How do you grip a surface that is both greasy and charged? This site on a BRCT domain-containing protein from Enterococcus mixes leucines and isoleucines with lysine, arginine and acidic side chains, mostly on helices, beside a loop carrying serines and a threonine. Covering hydrocarbon is generally favorable, but taking water away from a polar group is costly unless it finds a new partner.

The target sequence, possibly one domain of the protein: MNFFVWLLNQSFLMFIRLVQNRGDFYVRKEREFVVFTGSLSSMTRKRAQALVTGVGWNVQHAVTKQTTLLVVGYRQTKLTDPLDQSRKKLTALALKCEGQKLQLISEKEFLLKIKESIDQLYQNVI

The starting design, a 78-residue minibinder: MSEAERRLRREVRFLLRIQHDVPTLNRAILLLSRNASEEEKEEAIKKLENFRREIDEIIRFLDELEEEEEEAEEEEEQ

This is the structural model for those sequences.
Amino acid sequence: MNFFVWLLNQSFLMFIRLVQNRGDFYVRKEREFVVFTGSLSSMTRKRAQALVTGVGWNVQHAVTKQTTLLVVGYRQTKLTDPLDQSRKKLTALALKCEGQKLQLISEKEFLLKIKESIDQLYQNVI
Amino acid sequence: MSEAERRLRREVRFLLRIQHDVPTLNRAILLLSRNASEEEKEEAIKKLENFRREIDEIIRFLDELEEEEEEAEEEEEQ
Repeated sequence: MNFFVWLLNQSFLMFIRLVQNRGDFYVRKEREFVVFTGSLSSMTRKRAQALVTGVGWNVQHAVTKQTTLLVVGYRQTKLTDPLDQSRKKLTALALKCEGQKLQLISEKEFLLKIKESIDQLYQNVI
Repeated sequence: MSEAERRLRREVRFLLRIQHDVPTLNRAILLLSRNASEEEKEEAIKKLENFRREIDEIIRFLDELEEEEEEAEEEEEQ
């Protein structure tokens, strides 16, 4: 492939990306795959998982190669397996070091991401 | 006003906000994704604005908790 053909392909891919951003609420934003660990201060885990589903994201119960977000709550070891929380964090860190696009985020950062998703939907409708 | 009383009032406010659930959010998104009437779209927008406002209130509550924890830690260190 010569250099000019390569430049044309890059420009075409950039144009396709811009056109798709205007025509699809979810095309540019990859769906998140979310794992929760620990307890949240503001809501039950069930309600937080409902927010994930509500914005079109996916809930996972274990960290996998698909996981994009690990929401780290404050530690509440009396009601859950404390080794499970440590394992989820270690697995997420290992995958992130291997190059997986995975973030460990706080409850506040999770809510900010939910708000951003809602704001993008609102902007696309007006 | 006591600290315990302030915490109780904040907890009551958050319990009242927990009444929002997935069916309400899913319904708003569904209306915006389909060729709904302008009235249905306006209803969906209002529901999304209410969720956004509720999220802002929760974030502010979390910020207040973090500030209280930081102040307590600084007092112990000094």

All structures and changes in binding here come from calculation, not experiment. The starting design is our first current lead, although the model cannot place it reliably on the target. Edits are chosen by a script and always alter the binder.

## Variant 1: position 26

What does asparagine 26 to aspartate do?

Prediction: The variant is about as likely to bind, by the model. Adding a negative charge here on the binder's first helix leaves the placement just as uncertain, and the edit is not kept.

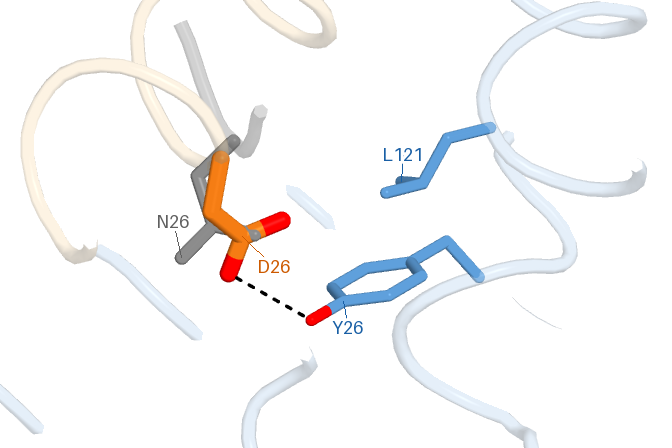
Asparagine 26 to aspartate near target Tyr26 and Leu121, with the old binder overlaid on the new pose, the old side chain gray, the new one orange and target residues blue. Here and below, any dashes link polar atoms that lie close in one sampled model; a bond that most other predictions lack is treated as absent in the text.

## Variant 2: position 15

How does leucine 15 to glutamate fare?

Prediction: The calculation favors it, and it becomes the current lead. The binder now has a defined position, with Glu15 on its first helix forming a salt bridge to target Arg47. An acid plausibly suits this positively charged neighborhood better than a hydrocarbon does.

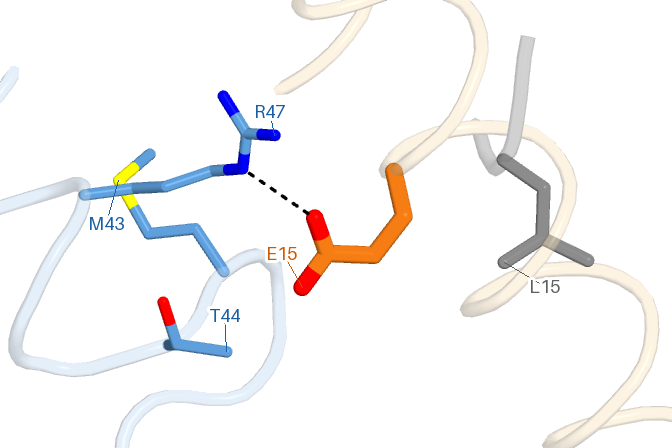
Leucine 15 to glutamate beside target Met43, Thr44 and Arg47.

## Variant 3: position 48

What follows from leucine 48 to phenylalanine?

Prediction: The modelled chance of binding hardly moves, so Leu48 stays. From the binder's second helix, either side chain rests against target Ile118 and Tyr122, suggesting room for a larger nonpolar group. Elsewhere, binder Ile55 loses contact with target Ile114.

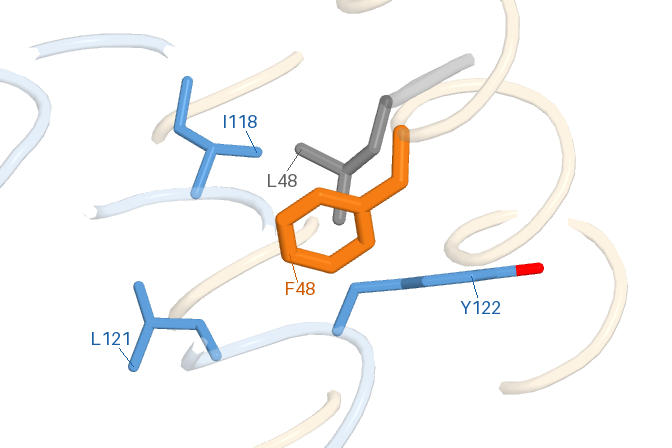
Leucine 48 to phenylalanine with target Ile118, Leu121 and Tyr122.

## Variant 4: positions 33, 52, 56, 62

What about serine 33 to isoleucine, arginine 52 to methionine, aspartate 56 to tryptophan and leucine 62 to tyrosine?

Prediction: This set is strongly disfavored and is dropped. In the current lead, Arg52 and Asp56 form salt bridges with target Asp119 and Lys115, respectively, while Leu62 lies against target Glu107 and Lys108. The variant has no reliable placement. Lost charges or added bulk could be responsible.

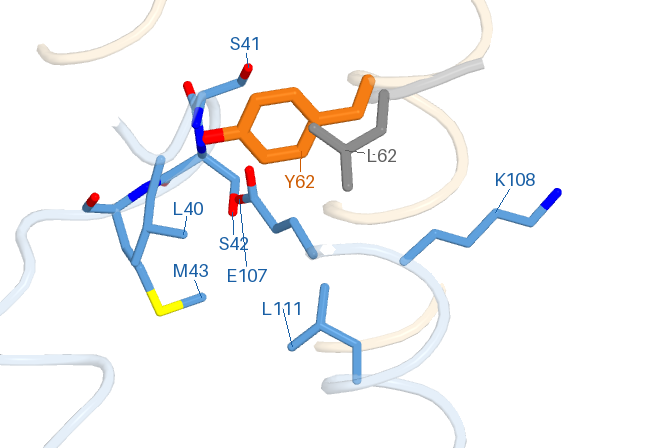
Leucine 62 to tyrosine, overlaid on the earlier pose, near target Ser42, Glu107 and Lys108.

## Variant 5: positions 48, 59, 61, 65

How do leucine 48 to phenylalanine, isoleucine 59 to methionine, phenylalanine 61 to leucine and leucine 65 to serine combine?

Prediction: Binding is less likely, by the model, and the current lead stands. Its Ile59 meets target Lys108, Leu111 and Leu112, and its Phe61 covers target Ser42. Reshaping these contacts may be why the variant's position becomes uncertain.

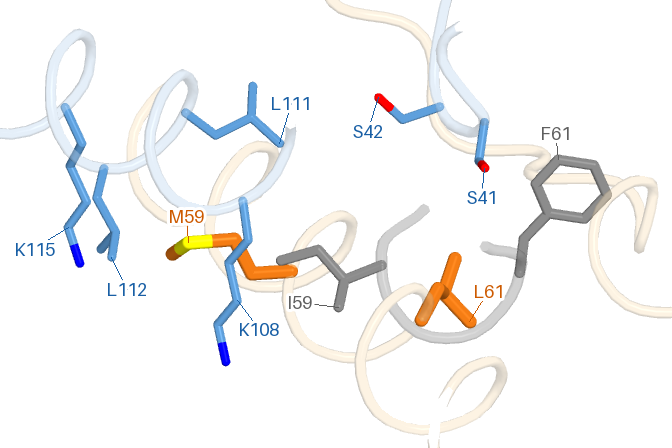
Isoleucine 59 to methionine and phenylalanine 61 to leucine near target Ser42, Lys108, Leu111 and Leu112.

## Variant 6: positions 25, 48, 55, 65

What happens with leucine 25 to methionine, leucine 48 to phenylalanine, isoleucine 55 to valine and leucine 65 to lysine?

Prediction: The calculation disfavors the group, so none is kept. Binder Leu25 normally sits over target Gly54, and binder Ile55 against target Leu111 and Ile114. No clear arrangement survives the edits. The shorter valine might fill its space less well, but its effect is not isolated.

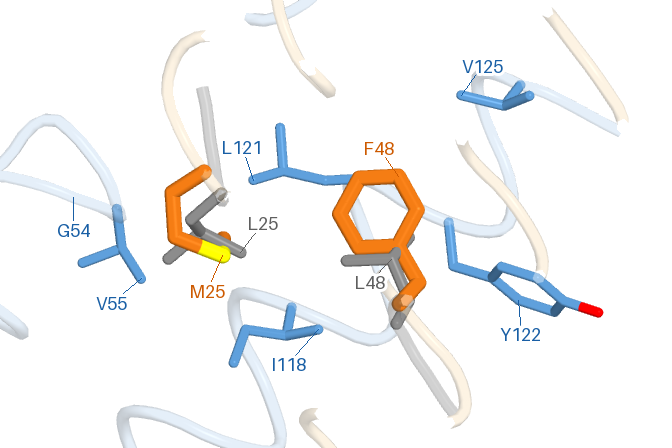
Leucine 48 to phenylalanine and leucine 25 to methionine near target Gly54, Val55, Ile118 and Tyr122.

## Variant 7: position 18

Does isoleucine 18 to glutamine change things?

Prediction: The model rates the two about equally, and Ile18 stays. Both residues lean on target Arg47 and make a backbone hydrogen bond with it, which may explain the tie. New contacts elsewhere, including binder Val22 with target Leu51, bring no clear gain.

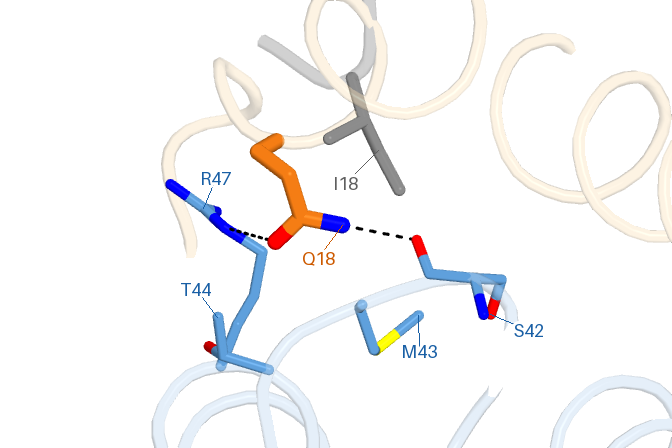
Isoleucine 18 to glutamine beside target Met43 and Arg47.

## Variant 8: position 48

How does leucine 48 to tyrosine compare?

Prediction: It is far less likely to bind, by the model, and is discarded. Leucine's contacts with target Ile118 and Tyr122 give way to an unresolved placement. Tyrosine differs from the tolerated phenylalanine by one hydroxyl, so that group's polarity or extra reach is the likely problem.

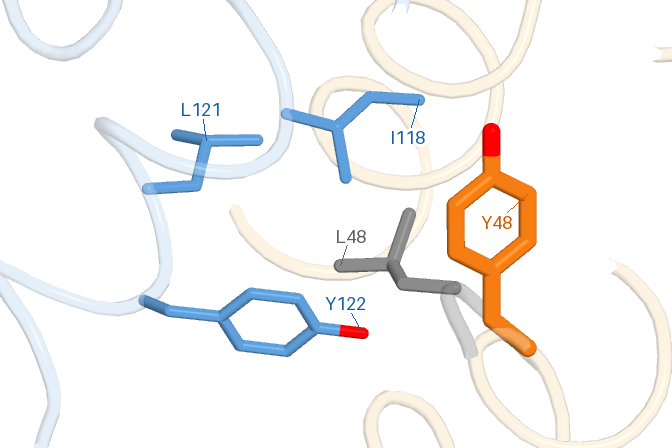
Leucine 48 to tyrosine, overlaid on the earlier pose, with target Ile118, Leu121 and Tyr122.

## Variant 9: position 15

What comes of glutamate 15 to aspartate?

Prediction: The calculation has no real preference, and Glu15 remains. The shorter acid loses the salt bridge to target Arg47 and finds no steady partner, while the binder shifts and sheds some packing. Contacts do not explain this tie, which suggests that glutamate's earlier gain involves more than that bridge.

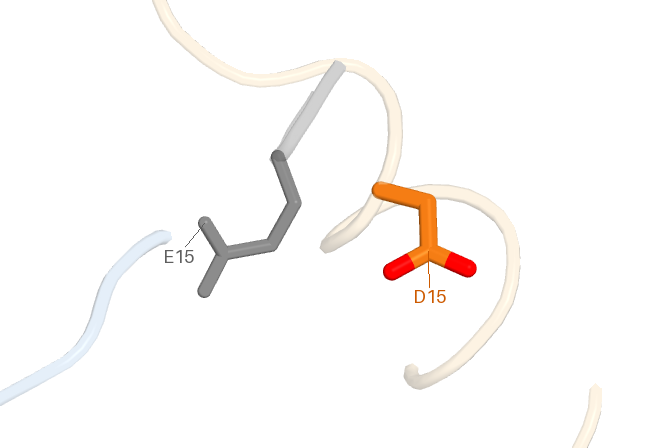
Glutamate 15 to aspartate, with the old binder overlaid on the new pose and no target residue close enough to draw.

## Variant 10: position 52

What is the effect of arginine 52 to threonine?

Prediction: Binding looks about as likely as before, so Arg52 stays. Threonine gives up the salt bridge to target Asp119 but still touches target Ile118 and adds target Lys115. Binder Ile55 also parts from target Ile114. The bridge itself appears dispensable.

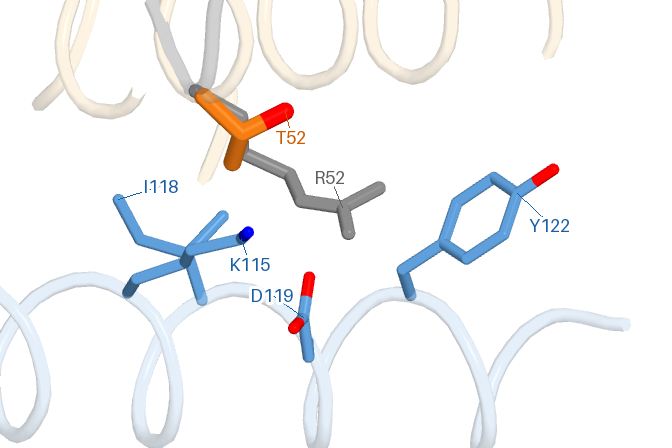
Arginine 52 to threonine among target Lys115, Ile118 and Asp119.

## Variant 11: positions 14, 26, 55, 65

What do phenylalanine 14 to methionine, asparagine 26 to alanine, isoleucine 55 to valine and leucine 65 to proline do together?

Prediction: The model finds binding less likely, and the edits are dropped. Of the four original residues, only Ile55 makes substantial contact, with target Leu111 and Ile114. Trimming it, or putting proline into the second helix, could account for the variant's uncertain placement.

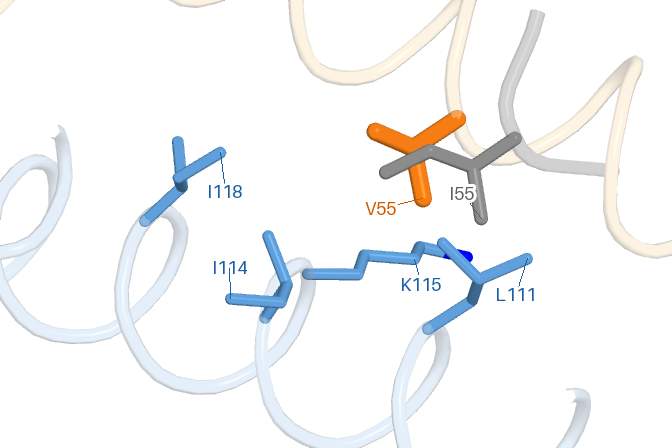
Isoleucine 55 to valine near target Leu111 and Ile114.

## Variant 12: positions 18, 29, 49, 59

How about isoleucine 18 to leucine, isoleucine 29 to leucine, glutamate 49 to lysine and isoleucine 59 to glutamate?

Prediction: This variant is disfavored and set aside. All four original residues touch the target, and the edited binder cannot be placed reliably. One possible cost is the charge at binder position 59, where isoleucine meets the nonpolar target residues Leu111 and Leu112.

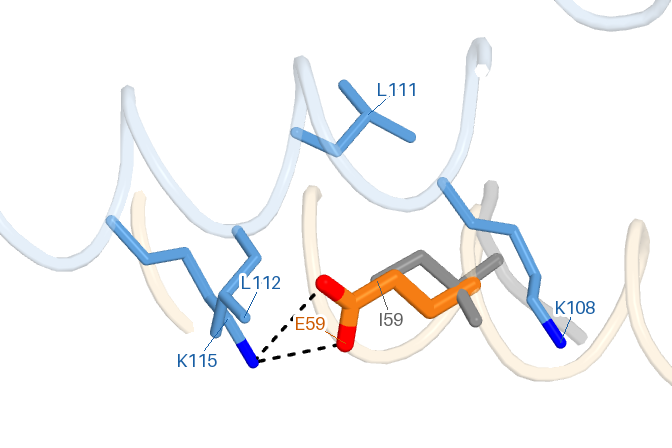
Isoleucine 59 to glutamate near target Lys108, Leu111 and Leu112.

## Variant 13: position 48

Where does leucine 48 to aspartate leave the design?

Prediction: The calculation strongly disfavors it, so Leu48 stays. A defined fit against target Ile118 and Tyr122 is no longer found. Aspartate is short and costly to remove from water, consistent with this patch preferring a nonpolar partner.

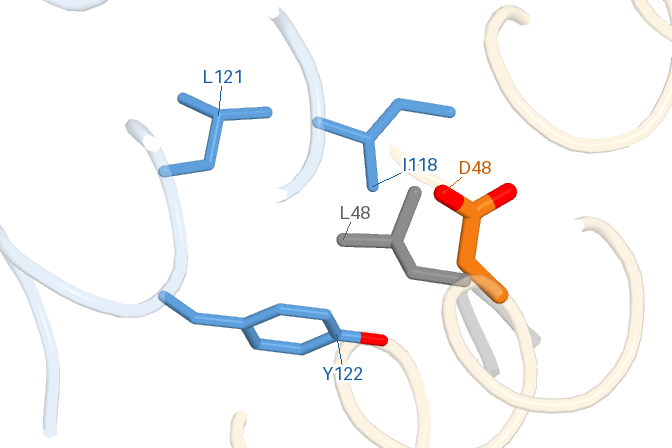
Leucine 48 to aspartate, overlaid on the earlier pose, near target Ile118 and Tyr122.

## Variant 14: positions 18, 29, 52, 62

What results from isoleucine 18 to glutamate, isoleucine 29 to histidine, arginine 52 to tyrosine and leucine 62 to glutamine?

Prediction: Binding becomes far less likely, by the model, and nothing carries forward. Binder Ile29 ordinarily touches target Leu121, and binder Leu62 touches target Glu107 and Lys108. Making three hydrophobic contact residues polar may be why no dependable arrangement emerges.

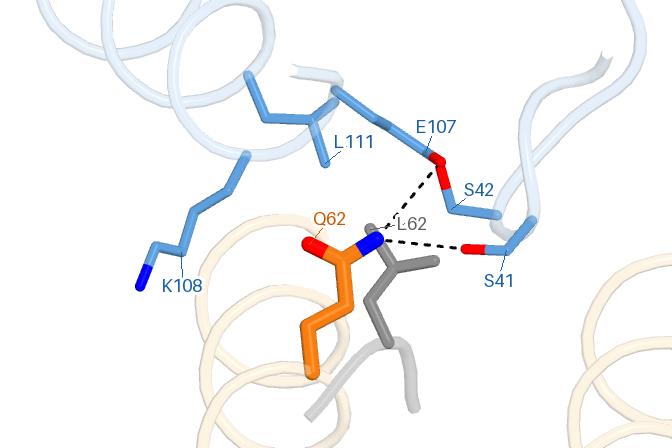
Leucine 62 to glutamine near target Glu107, Lys108 and Leu111.

## Variant 15: position 51

How does the model treat phenylalanine 51 to arginine?

Prediction: It disfavors the edit, and Phe51 stays. The ring nestles among target Leu51, Ile114 and Ile118, whereas the arginine variant has no settled position. That hydrocarbon cluster presumably offers little to compensate for burying a charge.

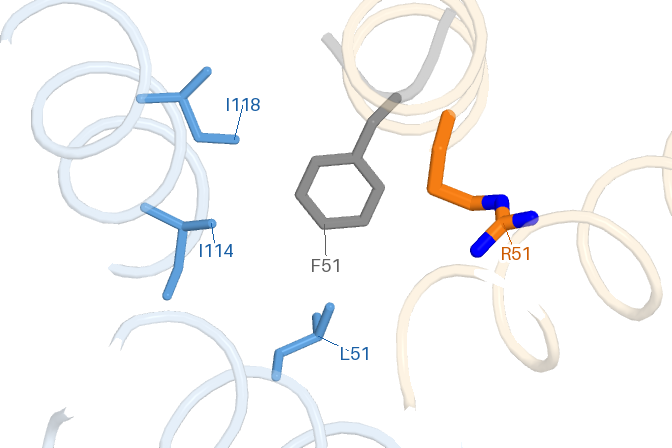
Phenylalanine 51 to arginine, overlaid on the earlier pose, with target Leu51, Ile114 and Ile118.

## Variant 16: position 49

Does glutamate 49 to methionine matter?

Prediction: It is neither favored nor disfavored, and is not kept. A backbone hydrogen bond to target Tyr122 is exchanged for packing against that residue, while binder Leu48 loses its own contact there. These changes may roughly cancel.

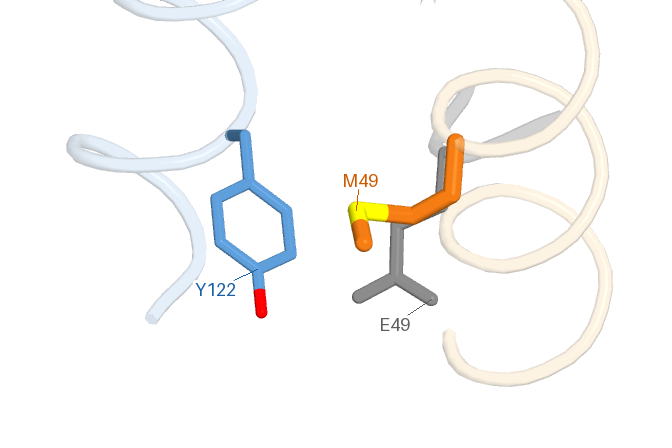
Glutamate 49 to methionine beside target Tyr122, with the old binder overlaid on the new pose.

## Variant 17: position 62

What about leucine 62 to lysine?

Prediction: The variant is less likely to bind, by the model, so Leu62 remains. Leucine rests against target Glu107 and Lys108, but with lysine the placement is unclear. Charged residues have hydrocarbon stems that leucine may cover well, and a new lysine could be repelled by target Lys108.

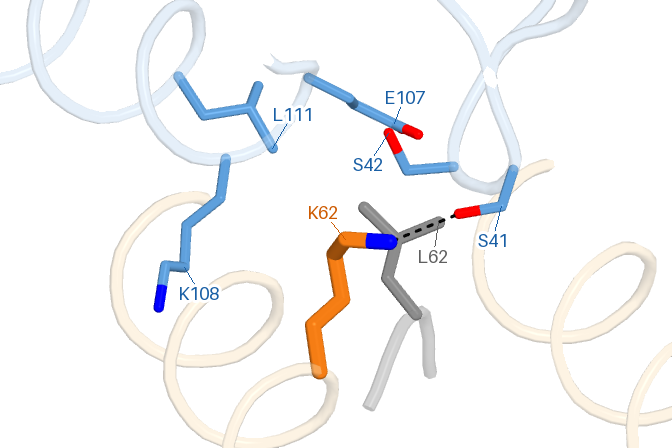
Leucine 62 to lysine near target Glu107 and Lys108.

## Variant 18: positions 29, 32, 45, 52

How do isoleucine 29 to valine, leucine 32 to methionine, isoleucine 45 to glutamate and arginine 52 to glutamate fare?

Prediction: They are heavily disfavored as a set and are dropped. The first three original residues touch target Leu121, Val125 and Tyr122, respectively, while the variant lacks a reliable position. Poorer packing could contribute, as could repulsion between binder Glu52 and target Asp119.

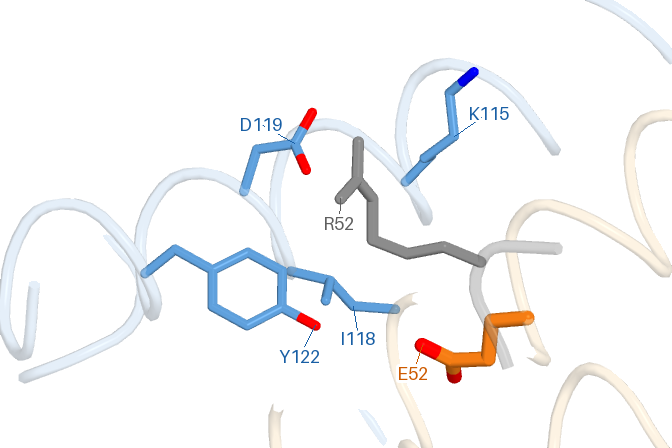
Arginine 52 to glutamate, overlaid on the earlier pose, near target Lys115, Ile118 and Asp119.

## Variant 19: positions 11, 18, 59, 65

What happens with glutamate 11 to arginine, isoleucine 18 to leucine, isoleucine 59 to valine and leucine 65 to isoleucine?

Prediction: The variant is far more likely to bind, by the model, and becomes the current lead. Where binder Glu11 only grazes target Ser41, Arg11 hydrogen bonds to the backbone of target Leu40, Ser41 and Met43 and lies against Ser42 and Met43 in the same loop. Arginine's several hydrogen bond donors are well suited to a loop's exposed carbonyls.

Binder Leu18 loses a backbone hydrogen bond but touches target Met43 as well as Arg47. Binder Val59 keeps target Lys108 and Leu111 while releasing Leu112, and binder position 65 remains peripheral. Elsewhere, binder Glu15 gains a hydrogen bond to the backbone of target Thr44, and binder Val22 meets target Leu51. The new loop bonds are a plausible explanation, but no single edit can take the credit.

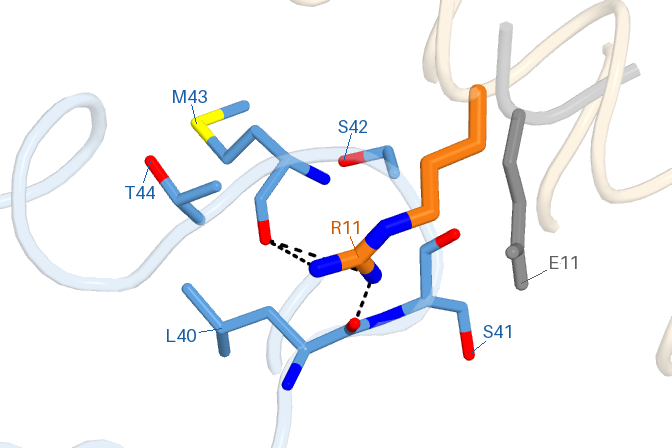
Glutamate 11 to arginine beside target Leu40, Ser41, Ser42, Met43 and Thr44.

## What this target wants

The best design overall is variant 19, combining its four edits with leucine 15 to glutamate. It has a confidently modelled interface and is predicted to be far more likely to bind than the start.

Its sequence: MSEAERRLRRRVRFELRLQHDVPTLNRAILLLSRNASEEEKEEAIKKLENFRREIDEIVRFLDEIEEEEEEAEEEEEQ

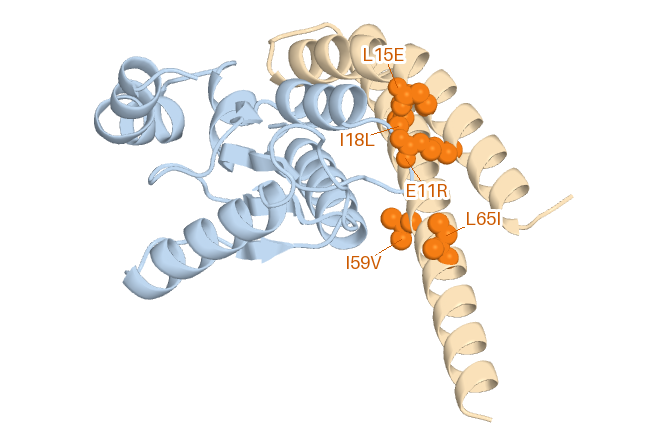
The final complex, with the target pale blue, the binder pale orange and side chains that differ from the start as orange spheres.

The predictions favor a nonpolar face against the target's helices. Binder Leu48, Phe51 and Ile55 cover target Leu51, Leu111, Ile114, Ile118 and Tyr122, flanked by binder Val22, Leu25, Ile29, Ile58, Val59 and Leu62. Single edits argue for leucine or phenylalanine at binder position 48, and against tyrosine or aspartate there, arginine at 51 and lysine at 62.

At the target's loop and nearby Arg47, the predictions favor polar partners: an acid at binder position 15 and, on the evidence of a combined variant, arginine at 11 reaching the loop backbone, with Leu18 alongside. Binder Arg52, Asp56 and Asp63 pair with target Asp119, Lys115 and Lys108, respectively, although the first of these bridges can go at little computed cost. Binder positions 18, 49 and 52 each tolerate a quite different side chain. Overall, the calculations favor keeping the central patch nonpolar and placing complementary charges and hydrogen bond donors around it.